Biochemist: How can a small helical binder cover hydrophobic side chains while also satisfying the acidic groups and exposed backbone beside them? That is the problem on our target, a fatty acid kinase subunit A-like C-terminal domain-containing protein from Chloroflexota.

Target sequence: MLSFNPEAPWQENIQSMTNSLSNVTSIEVAAAVRSTKIGKVEVQKGQYIGILEGELVIADNNPEQALLLTLGLTNINTDSIVSIYYGNHKTPVDAQSVASKLEKEFPDIQIDVIDGGQPHFQYLASIE

Starting minibinder: SEEEEKERRKKVEEFMKKAKEAAKNITSKNRKKLYKMIEEFDEDTLIELAYTLIEAAKKTKSRKARSLYLVFIKNAMAQLLEIAAQ

This is the structural model for those sequences.
């Protein structure tokens, strides 16, 4: 279950301290393992969720689109430096499609696409 | 216990040493080895690791190292959630 567990005191502490890292915005994209509603976001099992600074903000059937939509909720601009780590089940082509769409909207934006190999997330991204 | 605490600190120190080296020469093989370590760590070790990574991310002047430490923080948290779901 990829949901926040408020009964785990380490979870809130770690997330809060991570969010306090100045000049860095964190994004995660993961598969939803159950259907649920969080805030105004309807999530169905098998969709991909976009998490921004620890908050679930996006659900989409496509993981690249989930990443793009989540990035769209940030203050990203041409001066930003974006790192995209793709997971062990994604390809560099998948991740590059996201980078290409960002470059179309923000010419000359700096984007690093990295073979992250992470097992729990289709994507992890940071924006500085 | 004091013995368990000492073993836990040793595991976290080993992880951080490898993570710092991986930040200097990032390869998928080095990262996969570190993910396996996270998978094998118990709850208390993962909690200590996450706090240690946060402190390292605060202190480093390297954008690449900070980005990589964030990746490991998120993976440690994901593993903790899996343990809690059992």
């Amino acid at each position: 279950m990829l949901s926040f567990n408020p009964e785990a005191p380490w979870q809130e502490n770690i997330q809060s301290m991570t969010n306090s890292l100045s000049n860095v915005t964190s994004i995660e994209v993961a598969a939803a393992v159950r259907s649920t509603k969080i805030g105004k976001v309807e999530v169905q099992k098998g969709q991909y969720i976009g998490i921004l600074e620890g908050e679930l903000v996006i659900a989409d059937n496509n993981p690249e689109q989930a990443l793009l939509l989540t990035l769209g909720l940030t203050n990203i601009n041409t001066d930003s430096i974006v790192s995209i780590y793709y997971g062990n089940h994604k390809t560099p082509v998948d991740a590059q499609s996201v980078a290409s769409k960002l470059e179309k909207e923000f010419p000359d934006i700096q984007i690093d696409v990295i073979d992250g190999g992470q097992p729990h997330f289709q994507y992890l991204a940071s924006i500085e | 216990s004091e013995e368990e605490e000492k073993e836990r600190r040793k595991k976290v120190e080993e992880f951080m040493k490898k993570a710092k080296e991986a930040a200097k020469n990032i390869t998928s093989k080095n990262r996969k080895k570190l993910y396996k370590m996270i998978e094998e760590f118990d709850e208390d070790t993962l909690i200590e690791l996450a706090y240690t990574l946060i402190e390292a991310a605060k202190k480093t002047k390297s954008r690449k190292a900070r980005s990589l430490y964030l990746v490991f923080i998120k993976n440690a948290m994901a593993q903790l959630l899996e343990i809690a779901a059992q």

Structural biologist: Binder helix 3 lies against the target's helical surface, helix 4 reaches across its strands, and helix 2 meets a loop. Every structure and outcome here is predicted, with nothing measured. Each step is compared with the reference, the best design so far.

Biochemist: What happens with N75->S and A78->S in helix 4?

Structural biologist: The pair ranks far worse. Position 75 nearly loses target F121, while position 78 keeps F121 but gives up target H120. Serines probably cover these rings poorly, though neither substitution is tested alone.

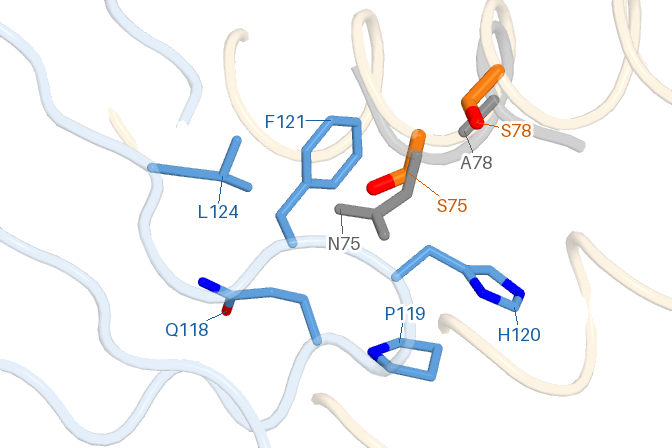
N75->S and A78->S near target H120 and F121, with old side chains gray, new ones orange and target residues blue. Each close-up shows one of several predicted models, with close polar atoms joined by dashes; the description keeps to bonds found in a majority of the models.

Biochemist: And L70->M, in the same helix?

Structural biologist: It ranks far worse. Leucine rests against target L21 and V24, whereas methionine shifts to T18. Binder R63 also trades its salt bridge to target D112 for one to E128.

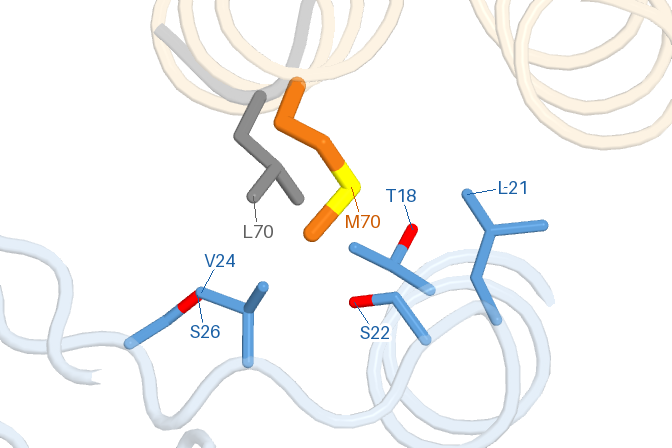
L70->M with target T18, L21 and V24.

Biochemist: How about L70->K?

Structural biologist: That too ranks far worse. Lysine keeps target L21 and hydrogen-bonds to S26, but loses V24. The new bond may not repay the cost of placing a charge among hydrophobic groups.

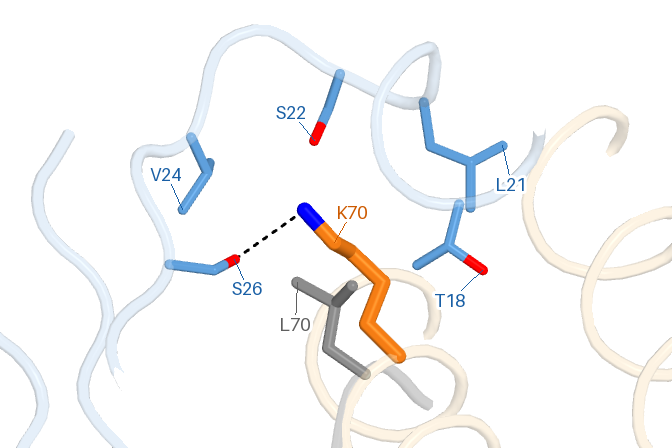
L70->K with target L21, V24 and S26.

Biochemist: Further along, what do K74->H and N75->Q do?

Structural biologist: Together they rank far worse. Histidine turns the salt bridge with target E28 into a hydrogen bond and loses F121, while glutamine adds contact with target Q118. Losing the charge pair is a plausible cause, but it is not isolated.

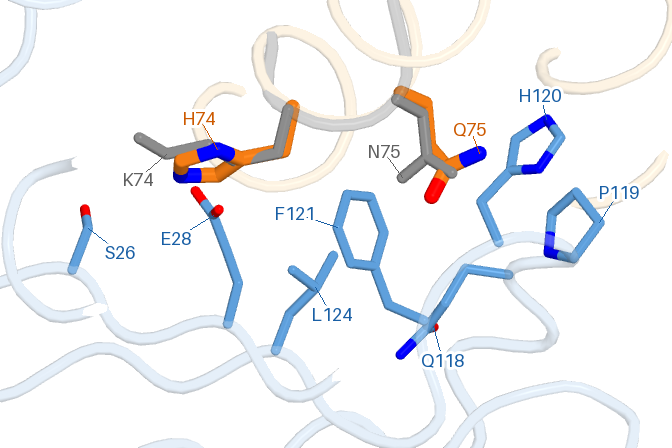
K74->H and N75->Q near target E28, Q118 and F121.

Biochemist: What about L81->E, near the end of helix 4?

Structural biologist: This ranks far better and becomes the reference. Leucine's contact with target W10 gives way to a hydrogen bond with Q11, and binder R31 gains a salt bridge to target D115. This edge of the interface may suit a polar side chain.

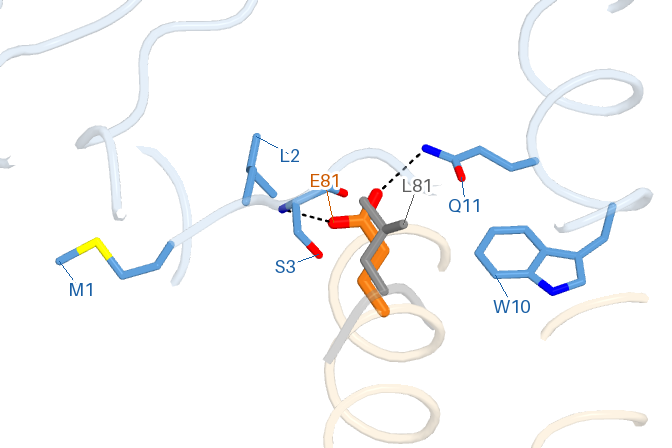
L81->E beside target W10 and Q11.

Biochemist: With that carried forward, how does V71->R fare in mid-helix?

Structural biologist: It ranks far worse. Arginine retains valine's contacts with target Y85 and L124, even adding a hydrogen bond to Y85. However, binder R31 loses its salt bridge and binder Y35 its bond to the target G116 backbone, suggesting that the bulk disturbs helix 2.

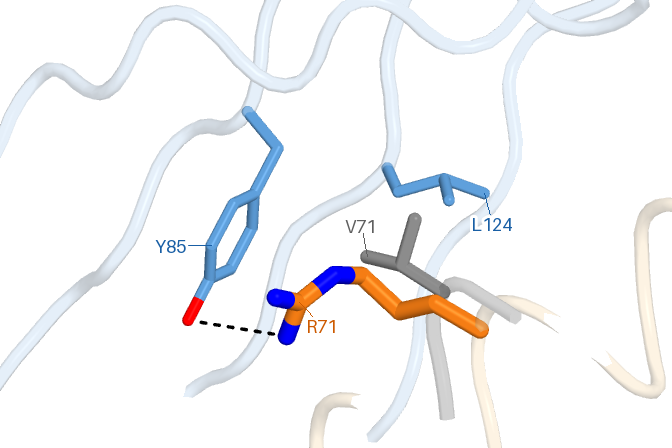
V71->R with target Y85 and L124.

Biochemist: And S67->R, one turn earlier?

Structural biologist: The design ranks far worse. Serine touches and hydrogen-bonds to target Y85, while arginine reaches for S83 and E128 instead. Binder R63 loses its own bond to S83, so the arginines may compete.

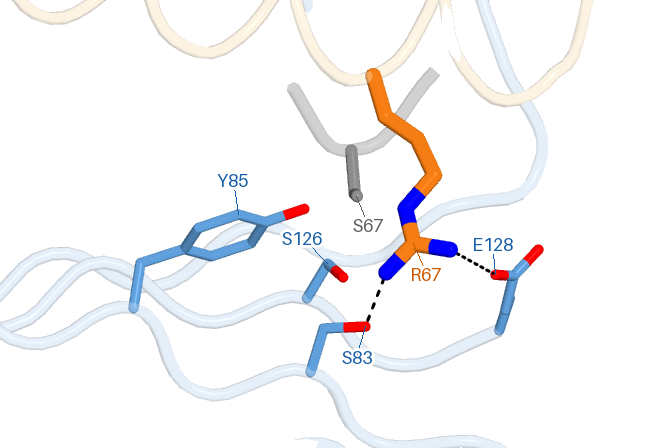
S67->R among target S83, Y85 and E128.

Biochemist: What of A50->W in helix 3 with Q79->Y in helix 4?

Structural biologist: They rank far worse. Beforehand, A50 sits against target I14 and Q79 only grazes target H120. Afterward the binder cannot be placed reliably, so crowding by tryptophan is only a guess.

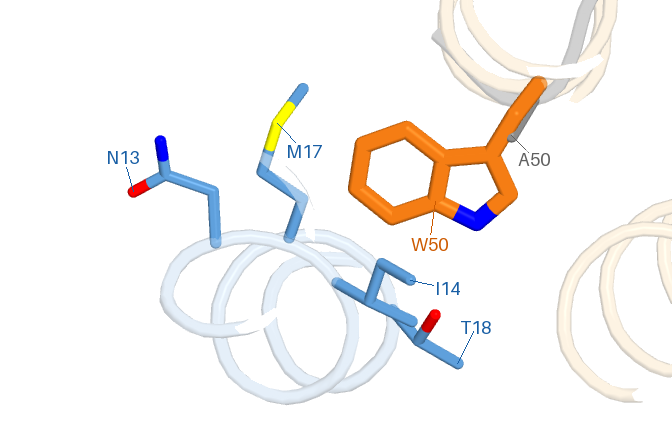
A50->W near target I14 and M17.

Biochemist: Suppose a charge on helix 4 is reversed, with R63->E?

Structural biologist: The reversal ranks far worse. Arginine lies against target I81 and E128, bonds to S83 and pairs with D112. Glutamate exchanges all that for a hydrogen bond to target N23, probably because the acidic patch repels it.

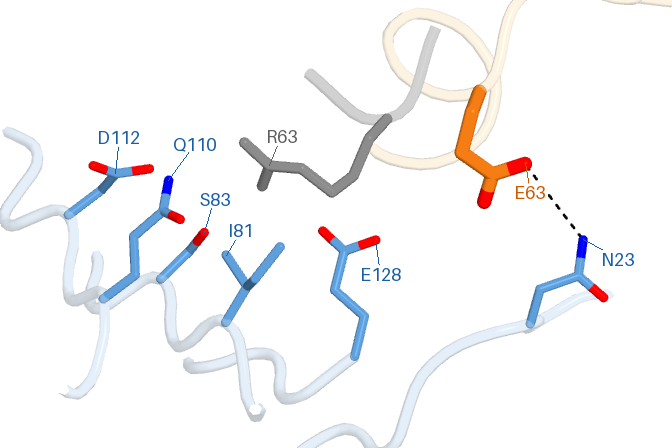
R63->E with target N23, S83, D112 and E128.

Biochemist: What does A57->P do in helix 3?

Structural biologist: It ranks far worse. Alanine's contact with target L21 nearly vanishes, and binder R66 loses its salt bridge. Proline lacks a backbone amide hydrogen and may distort the helix.

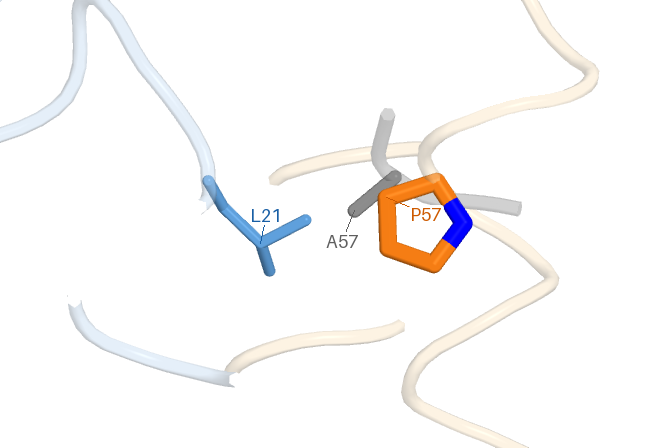
A57->P beside target L21.

Biochemist: Back on helix 4, how does L70->F compare?

Structural biologist: Phenylalanine ranks far worse. It leaves target L21 and V24 for T18 and S26. Taken with methionine and lysine, this suggests that leucine's shape matters beyond its hydrophobicity.

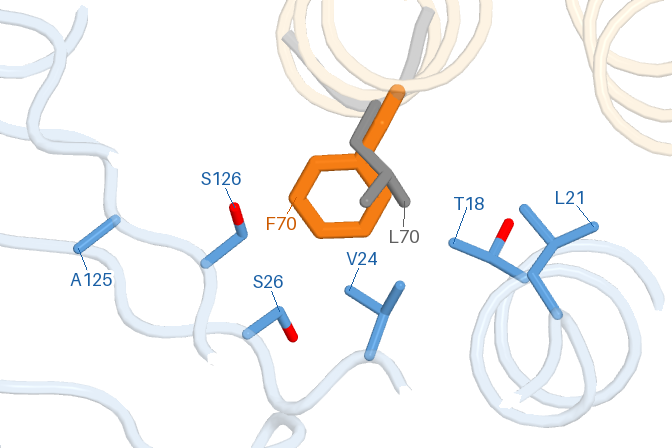
L70->F with target T18, L21, V24 and S26.

Biochemist: And R66->Q, a turn away?

Structural biologist: That ranks far worse. The salt bridge with target E128 disappears, and glutamine merely brushes target L21. A neutral amide seems a poor replacement for the positive charge.

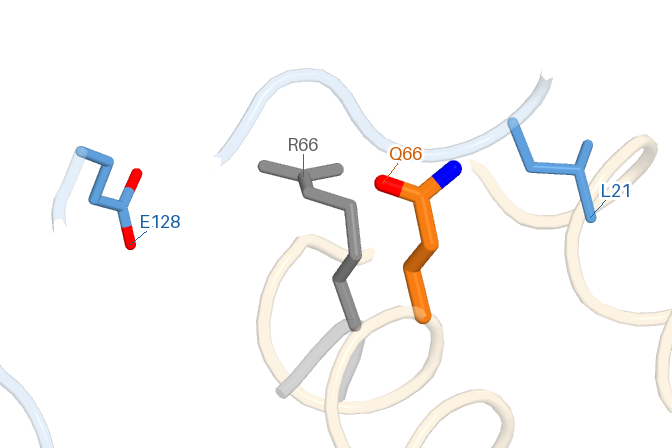
R66->Q near target L21 and E128.

Biochemist: How about Y51->M in helix 3 with M77->F in helix 4?

Structural biologist: The combination ranks far worse. Tyrosine spans target N13, I14 and M17, but its replacement reaches only I14. Position 77 touches I14 either way. Reduced coverage could be responsible, although the phenylalanine may contribute.

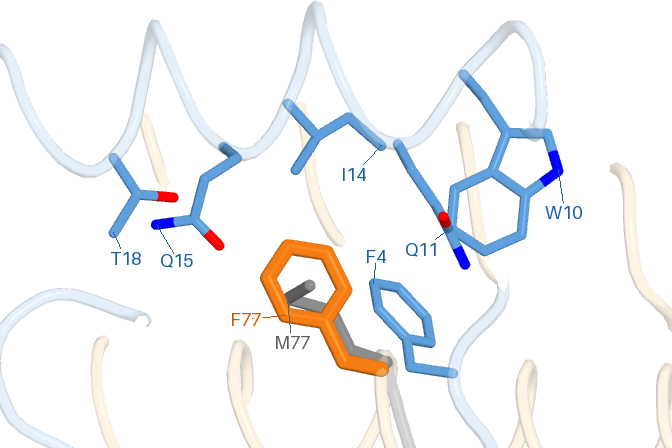
M77->F near target W10, I14 and Q15.

Biochemist: In helix 2, what follows from S28->K and R31->L?

Structural biologist: This pair ranks better and joins E81 in the reference. Binder S28 has no stable partner, whereas K28 lies along target D115 and G117. L31 gives up arginine's bonds to target D115 and the G116 backbone, but nestles against Y85 and G116. Binder K32 also gains a hydrogen bond to target N88. Improved packing may outweigh the lost salt bridge, though the credit cannot be divided.

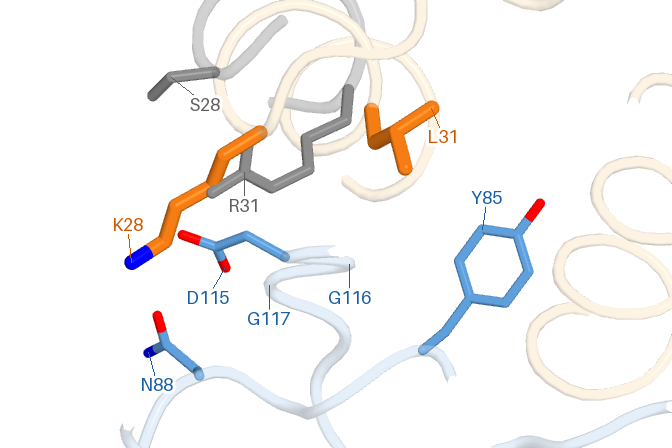
S28->K and R31->L with target Y85, D115, G116 and G117.

Biochemist: What about K58->L in helix 3?

Structural biologist: It ranks about the same, so lysine stays. Both side chains touch target L21, suggesting that a hydrocarbon stretch is enough.

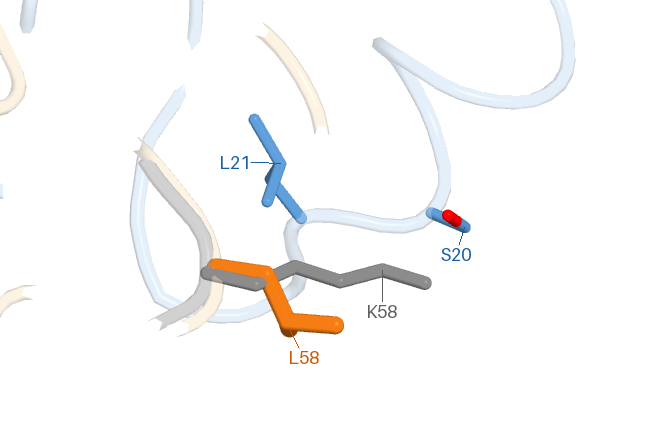
K58->L beside target S20 and L21.

Biochemist: And E81->N in helix 4?

Structural biologist: The ranking is essentially unchanged, and glutamate stays. In this reference it bonds to the backbone of target S3, while asparagine only skims W10. The earlier gain may therefore owe more to replacing leucine with something polar than to a particular bond or charge.

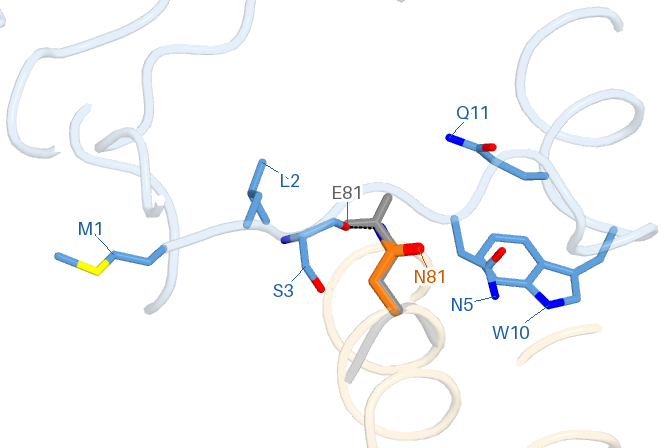
E81->N near target S3 and W10.

Biochemist: What do L68->I and L70->V do in that helix?

Structural biologist: They rank worse. Position 68 swaps a backbone hydrogen bond to target Y85 for packing against it. L70 makes only glancing contacts by now, and valine keeps those with target L21, V24 and S26 but drops T18 and S126. Either substitution could be responsible.

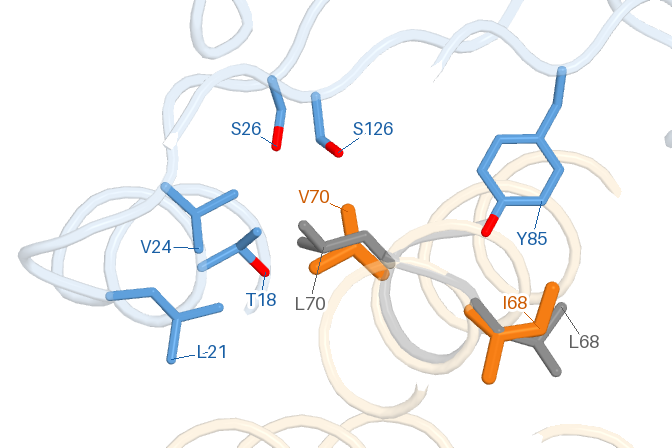
L68->I and L70->V with target L21, V24 and Y85.

Biochemist: Which design comes out best overall?

Structural biologist: The one carrying S28->K, R31->L and L81->E, which ranks far better than the start and has a confidently predicted interface.

Its sequence: SEEEEKERRKKVEEFMKKAKEAAKNITKKNLKKLYKMIEEFDEDTLIELAYTLIEAAKKTKSRKARSLYLVFIKNAMAQLEEIAAQ

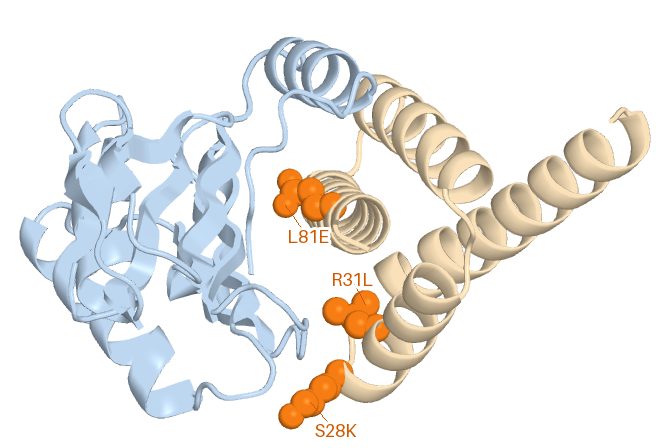
The final complex, with the target pale blue, the binder pale orange and the side chains changed from the start as orange spheres.

Biochemist: So what does this target want from a binder?

Structural biologist: The predictions favor positive side chains facing the acidic strands: binder R63 and R66 near target E128, and probably K74 at target E28. Alongside them, they favor compact S67 and V71 against target Y85, and leucine at 70.

Binder I47, A50, Y51, I54 and A57 cover the target's hydrophobic stripe of W10, I14, M17 and L21, while binder K28, L31, K32 and Y35 hold the stretch around target G116. Binder position 81 appears to prefer a polar residue, and 58 accepts lysine or leucine.

They disfavor arginine at 67 or 71, an acid at 63 and proline at 57. A new hydrogen bond or salt bridge is no sure gain when it displaces neighboring contacts.